Interviewer: The binder covers a surface of loops and strands on acyl-CoA thioesterase, including its amino terminus.

The target is: MAERDTAALEGFPVQLTLPVRWGDMDAFAHVNNTVYFQYFESARIAYFERMGIIEGTPSGAGPILASTQCRFRAPVTYPDTVTVGARIPEVGDDRFRMEYAVWSERLATVAAKGEGVVVSFDYASGSKIPLPEAWRAAIAEIESSQLTG

The starting antibody Fv is: VH: DVQLQESGPSLVKPSQTLSLTCSVTGDSITSGYWSWIRKFPGNRLEYMGYVYRDGGTNYNPSLKSRISITRDTSKNQYYLDLNSVTTEDTATYYCANLNYGYWGQGTLVTVSA VL: DIVLTQSPATLSVTPGNSVSLSCRASQSIMESLHWYQQKSHESPRLLIKAADERASGIPSRFSGSGSGTDFTLSINSVETEDFGMYFCQQFYSLPYTFGGGTKLEIK

Co-folded model of the target and the binder:
């Protein structure tokens, strides 16, 4: 017996559902490649909101995106709805790596995958710093969750 | 659990309209893309077209003047009409939602005088 | 229309051995390719989504790879239930198209 396969975003504790806009498409009638990075950004910010760091920290520490990349698997088109997953599979001394997935309702598949490196930064000193312990604890709690979104 | 079942005549005369029904249970046809595909003798598969949520359709250009795909959401059914058939339209016809992997069992339609 | 060319047309294998099936697209389709299995008198069964993602319930001996124009379905340690037809299908642009198929048969 067949059923809908929705397991593709399992393991992504933060998920954000967004409509595909007509204006997101370029002259080739597919969502422009640059829009996928906006999808990643929205999911990243949603993750940071759950960590409690969107406004920066009282000590002047904040996250800086050091790099990001996208693997384009299938073209997304209007009309559609995407669900963007974000997770943090690796935490280093002064950084962590995020992974993203863009699931398309129309295609019933992950149409794009991405990742980014986020560095903890002290804006007052202008230097990288070790990840705040509050950030580590928040990430550990979010990633240990059985629930997504 | 999602099930798709084709129904309709197994024999159609040339120049007539081939009409098939796909009955869907376990999911609503108001969501997703609901397609017709046919398999010719010799194992060649051809995508015919789909119907999508507000009734929008897309047809294979090779069939565009002859094909119509419609639906009745109250019955959770969608339909294929293929006009002016010839013996070249003899095939096994499937209803499907390709991206989720839902397929009906297929129905052989023979076009002969 | 995007043409998908599958090779070989027929592949004979002894159960327990591994095989690779090829699908080549006439233009780049990114990873927008599905693989199906169809056994005699059955409907097609979705095996691999988007070049490399196993569909739900598909054994791990099936895997897919490729991007652009060249795609491969690999079956590690073929089992007797694996014999049948295998089709690739592109969903990059309409109309969607299928390859001509590879018949996997017992040697």

Designer: All structures and binding outcomes here are computed rather than measured. Numbering is sequential along each chain. H: and L: mark the binder's heavy and light chains, and target residues have no prefix.

Interviewer: H:Tyr52, in CDR-H2, only grazes Pro79. Tell me if H:Y52M compromises binding.

Designer: No, predicted binding is intact. Methionine rests against Pro79 with no evident benefit, so the starting design remains the incumbent, the best so far and the parent of the next mutant.

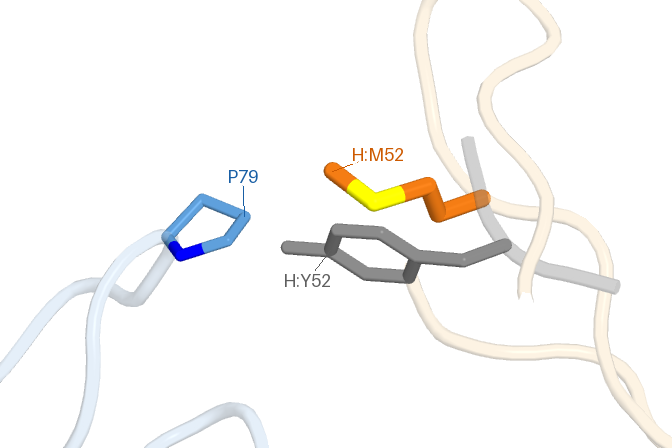
H:Y52M is shown beside Pro79, with the old side chain gray, the new one orange and the target blue. Dashes in these pictures mark polar contacts in a single prediction; some don't hold up in repeat predictions, and the text doesn't count them.

Interviewer: H:Tyr100, in CDR-H3, hydrogen-bonds to Arg4 and lies against it and Ala108. Is H:Y100G tolerated without loss of affinity?

Designer: No, predicted affinity falls, and the incumbent stays. Glycine makes no lasting contact, probably because reaching the target from here takes a side chain.

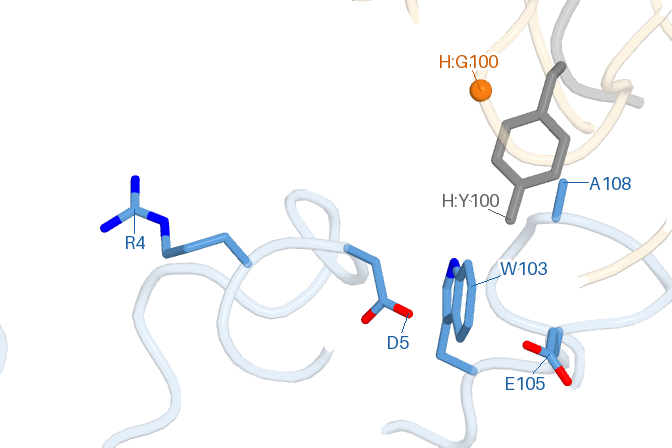
H:Y100G is shown with Arg4, Asp5, Trp103, Glu105 and Ala108.

Interviewer: H:D27N removes a CDR-H1 salt bridge to Arg4, and H:Y100K replaces that same tyrosine. Does this mutant bind worse than the incumbent?

Designer: No, it is modelled as equivalent and isn't kept. Asparagine hydrogen-bonds to Glu3, while lysine pairs with Glu3 and Asp5 and still touches Ala108. These acidic partners may make up for Arg4.

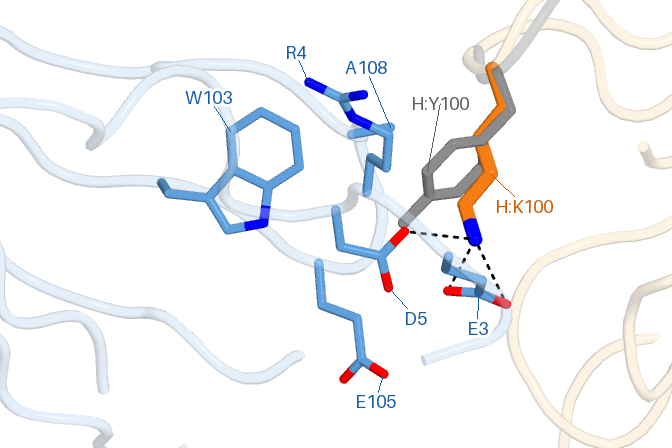
H:Y100K appears with Glu3, Arg4, Asp5 and Ala108.

Interviewer: In CDR-L1, L:Met30 touches Phe72, Arg73 and Ala74, and L:Ser32 shares a backbone hydrogen bond with Arg73. Do L:M30L and L:S32A push affinity up or down?

Designer: Up, in the prediction, making this the incumbent. Leucine touches Phe72 and Arg73, alanine keeps the backbone bond and meets Ala74, and L:Tyr92 reaches the target's His30. A snugger nonpolar fit may explain it, though neither mutation can be credited alone.

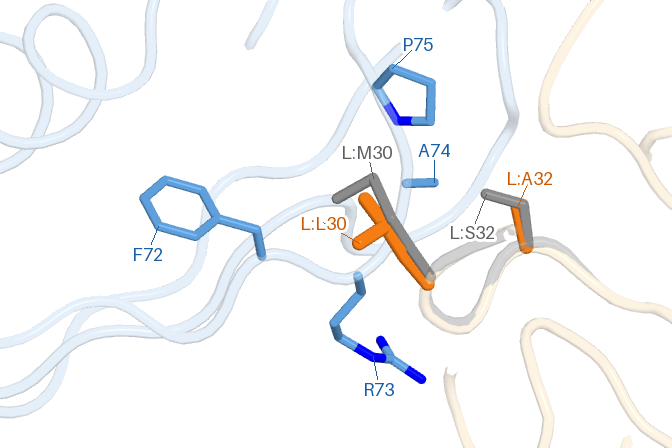
L:M30L and L:S32A are drawn with Phe72, Arg73, Ala74 and Pro75.

Interviewer: H:Tyr52 now rests on Pro79, and L:Phe91, in CDR-L3, on Ala74, Leu107 and Thr109. Tell me if H:Y52K with L:F91M compromises binding.

Designer: Yes, predicted binding suffers badly, so both are dropped. The binder can't be placed reliably, which leaves no contacts to explain the loss or divide the blame.

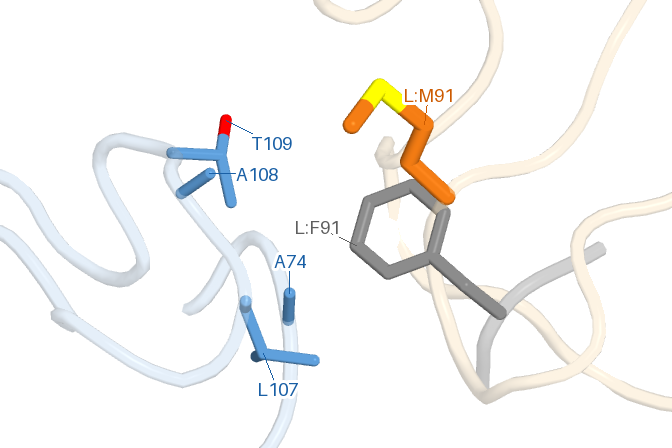
L:F91M is shown with Ala74, Leu107, Ala108 and Thr109.

Interviewer: H:Arg53, in CDR-H2, forms a salt bridge with Glu105, while L:Ala32 contacts Arg73 and Ala74. Are H:R53S and L:A32V tolerated together?

Designer: No, computed affinity drops sharply, and the incumbent stands. No dependable binding arrangement emerges. The missing charge, crowding by the branched valine, or both could be responsible.

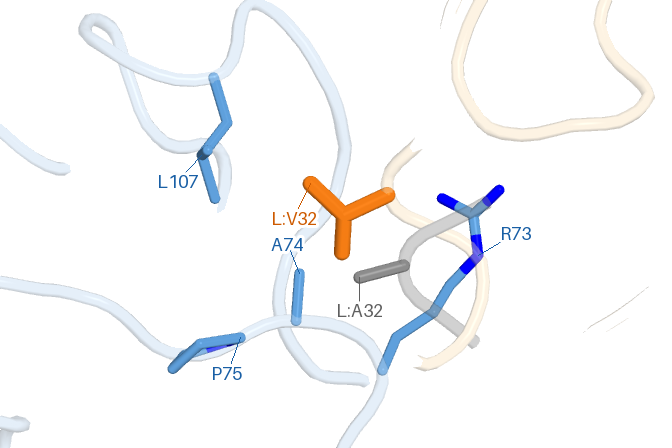
L:A32V appears with Arg73, Ala74, Pro75 and Leu107.

Interviewer: L:Glu31, in CDR-L1, forms salt bridges with Arg71 and Arg73, and L:Tyr92, in CDR-L3, touches His30 and Pro75. Is the mutant with L:E31Y and L:Y92M worse at binding?

Designer: No, it is predicted to be comparable, and isn't adopted. Tyrosine retains glutamate's backbone bond and packing with Arg73, and methionine keeps Pro75. The salt bridges go, as do hydrogen bonds from H:Ser31 and L:Ala32, but L:Lys49 pairs with Asp5 and L:Ala50 meets Thr109, perhaps compensating.

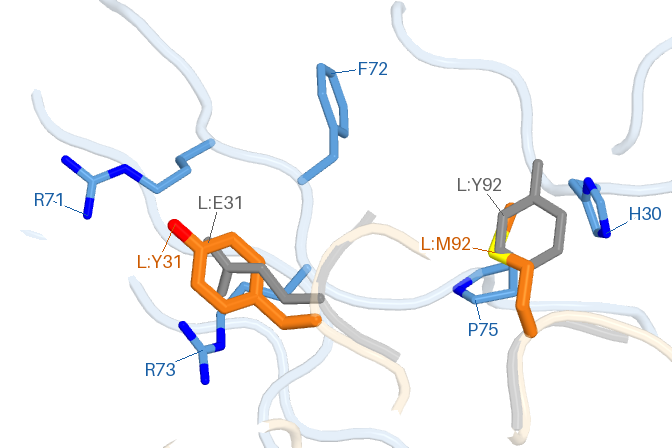
L:E31Y and L:Y92M are drawn with His30, Arg71, Phe72, Arg73 and Pro75.

Interviewer: Returning to H:Tyr52 on Pro79, does H:Y52V push affinity up or down?

Designer: Neither direction, the prediction suggests, so tyrosine stays. Valine has no stable contact and H:Arg53 loses Glu105, while H:Tyr102 gains Arg4. The Pro79 contact seems dispensable here.

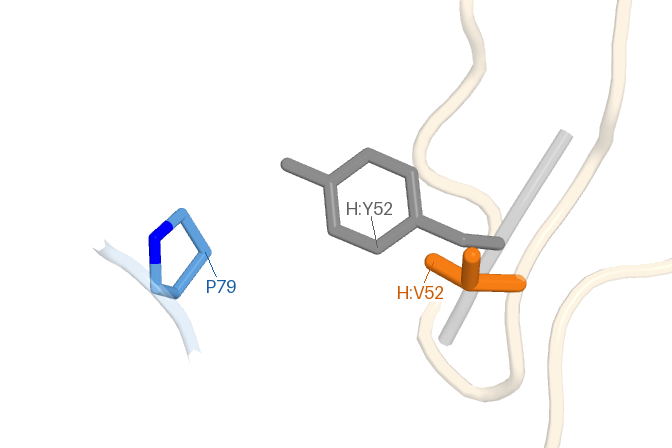
H:Y52V is shown with Pro79.

Interviewer: L:Ala32 sits against Ala74 and bonds to the Arg73 backbone. Tell me if L:A32Q compromises binding.

Designer: Yes, the predicted loss is large, and alanine stays. The modelled complex is too uncertain to show contacts, but with the two backbones so close, glutamine probably lacks room.

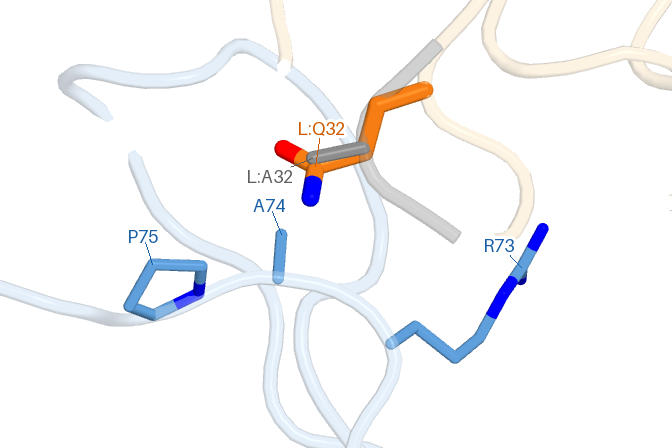
L:A32Q appears with Arg73, Ala74 and Pro75.

Interviewer: L:A32I replaces that same alanine, and L:D52Y replaces a CDR-L2 aspartate paired with Arg71 and Arg73. Is the combination tolerated without loss of affinity?

Designer: No, expected affinity is far lower, and neither is kept. Isoleucine touches Ala74 without the backbone bond, and tyrosine hydrogen-bonds to Arg73. The binder shifts, so L:Leu30 loses its packing and L:Glu31 loses Arg71. Bulk at L:32 may force the move, though the lost aspartate could also matter.

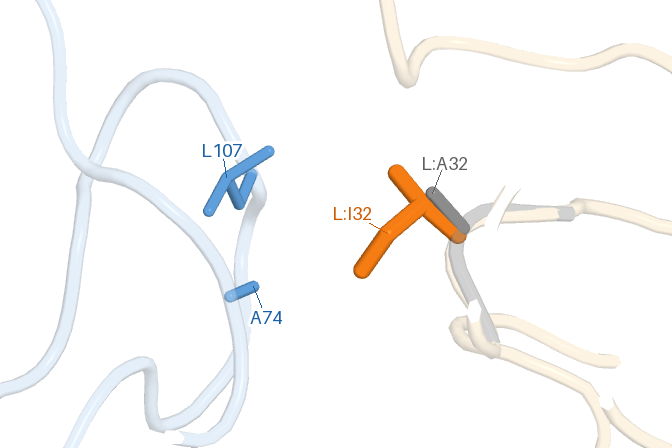
L:A32I is shown with Ala74 and Leu107, the old binder overlaid on the new pose.

Interviewer: H:Ser31, in CDR-H1, hydrogen-bonds to Arg4 through backbone and side chain, and L:Glu31 pairs with Arg71 and Arg73. Does H:S31N with L:E31F bind worse than the incumbent?

Designer: No, computed binding is about equal, so the incumbent holds. Asparagine keeps the backbone bond to Arg4, and phenylalanine keeps the backbone bond and packing with Arg73. Glutamate's salt bridges go, L:Asp52 loses Arg71 and L:Ala32 loses its backbone bond, while CDR-L2 gains contacts with Thr109. Charge at L:31 looks optional.

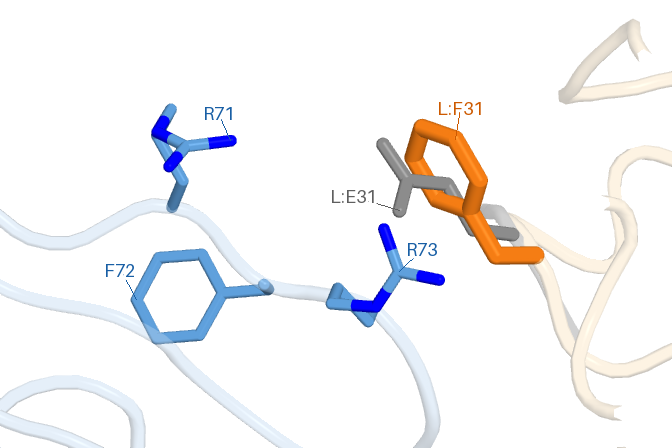
L:E31F is drawn with Arg71, Phe72 and Arg73.

Interviewer: H:Tyr33, in CDR-H1, leans on Arg106. What is your view on whether H:Y33E moves affinity up or down?

Designer: Predicted affinity goes up, and this mutant becomes the incumbent. Glutamate forms a salt bridge with Arg106, H:Tyr52 also meets that arginine, and CDR-H2 gains hydrogen bonds to the Pro79 and Asp80 backbones. Matching the charge, with these additions, apparently outweighs the lost CDR-L3 contacts with Thr109 and His30.

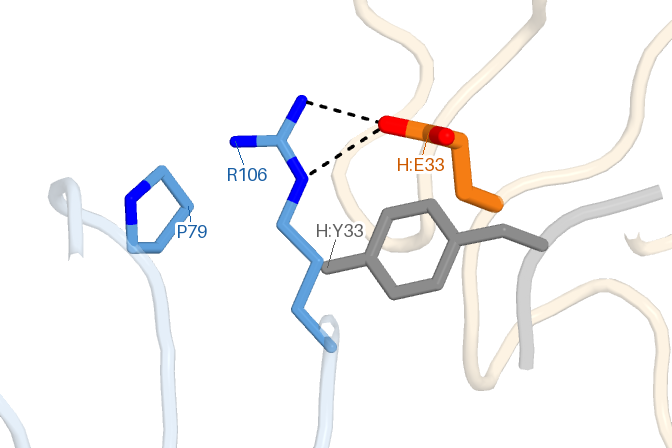
H:Y33E is shown with Pro79 and Arg106.

Interviewer: H:Asp27 pairs with Arg4. Tell me if reversing its charge with H:D27R compromises binding.

Designer: No, modelled binding is about the same, and aspartate stays. Arginine pairs with Glu3 and Asp5 instead, so this mixed stretch seems to accommodate either charge.

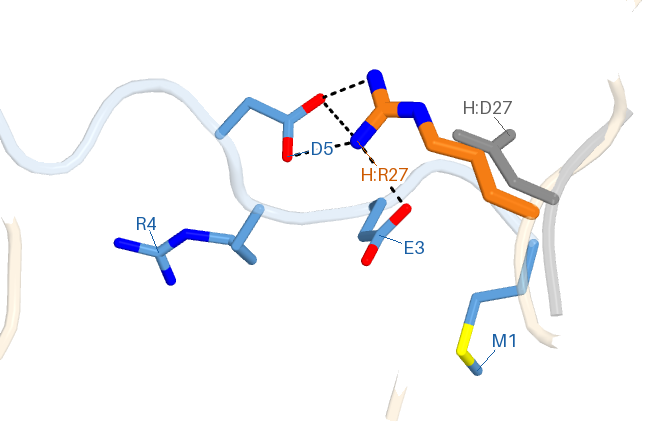
H:D27R appears with Met1, Glu3, Arg4 and Asp5.

Interviewer: L:Phe91 now lies against Ala74 and Leu107. Is L:F91P tolerated without loss of affinity?

Designer: No, affinity is predicted to fall, so phenylalanine remains. Proline only brushes Leu107, probably leaving this nonpolar patch poorly covered, and it may also distort the loop.

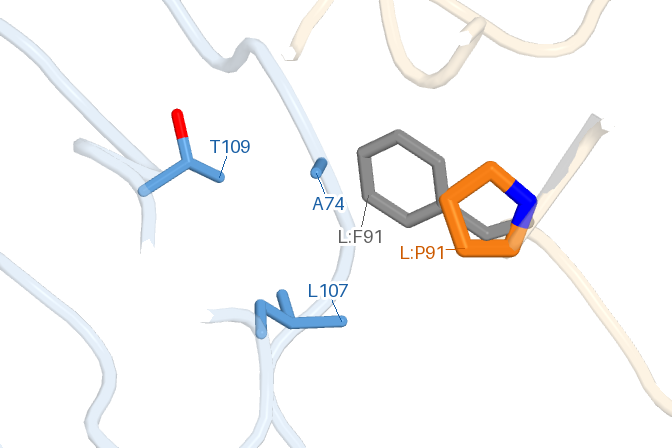
L:F91P is drawn with Ala74, Leu107 and Thr109.

Interviewer: H:Glu33 pairs with Arg106, while H:Asn99, in CDR-H3, bonds to that arginine's backbone and touches Leu107. Is H:E33Y with H:N99P worse than the incumbent?

Designer: Yes, predicted binding is far worse, and the pair is discarded. Tyrosine touches Arg106 and bonds to the Pro79 backbone, but the salt bridge and the recent CDR-H2 gains vanish. Proline touches Leu107 and Ala108 but cannot donate asparagine's hydrogen bond. Restoring tyrosine probably explains some of the loss, and proline's own share is uncertain.

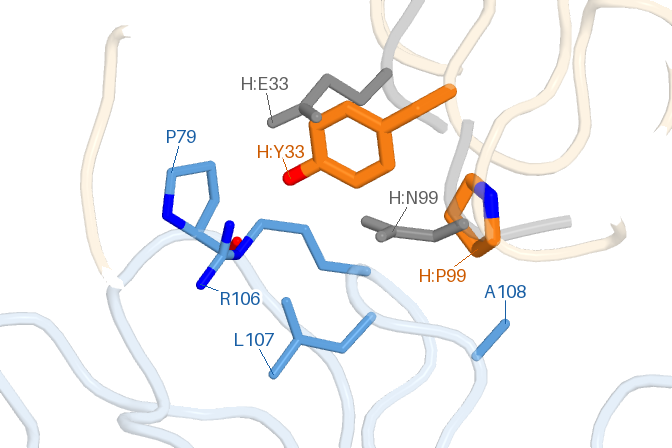
H:N99P and H:E33Y are shown with Pro79, Arg106, Leu107 and Ala108.

Interviewer: Which design is best overall?

Designer: The one carrying L:M30L, L:S32A and H:Y33E. It is predicted to bind far better than the starting design, with a confidently modelled interface.

Its sequence is: VH: DVQLQESGPSLVKPSQTLSLTCSVTGDSITSGEWSWIRKFPGNRLEYMGYVYRDGGTNYNPSLKSRISITRDTSKNQYYLDLNSVTTEDTATYYCANLNYGYWGQGTLVTVSA VL: DIVLTQSPATLSVTPGNSVSLSCRASQSILEALHWYQQKSHESPRLLIKAADERASGIPSRFSGSGSGTDFTLSINSVETEDFGMYFCQQFYSLPYTFGGGTKLEIK

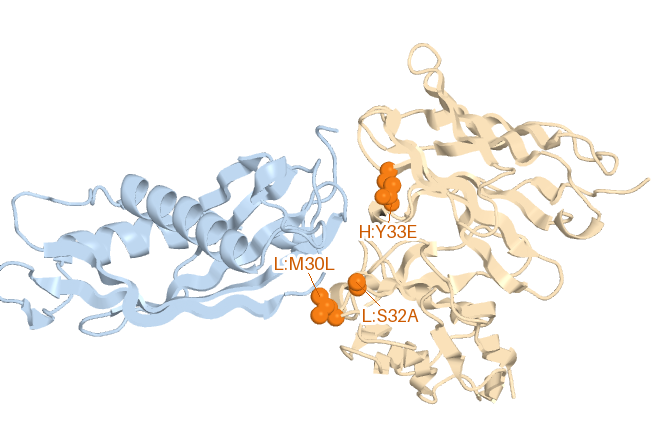
The final complex has the target pale blue, the binder pale orange and the side chains that differ from the start as orange spheres.

Interviewer: What does this target want from a binder?

Designer: The predictions favor an acidic side chain at H:33 facing Arg106, a small one at L:32 against Ala74, and a large nonpolar one such as phenylalanine at L:91 over Ala74 and Leu107. At H:100 they favor enough length to reach Ala108 and the amino terminus. Leucine at L:30, the hydrogen bond from H:Asn99 and the charges of H:Arg53 and L:Asp52 seem worth keeping, though that evidence comes only from paired mutations.

There appears to be more freedom at H:27, H:31, L:31 and L:92, and H:52 accepts methionine or valine, so not every salt bridge or aromatic ring is essential. The predictions argue against glycine at H:100, proline at L:91 and possibly H:99, and above all extra bulk at L:32.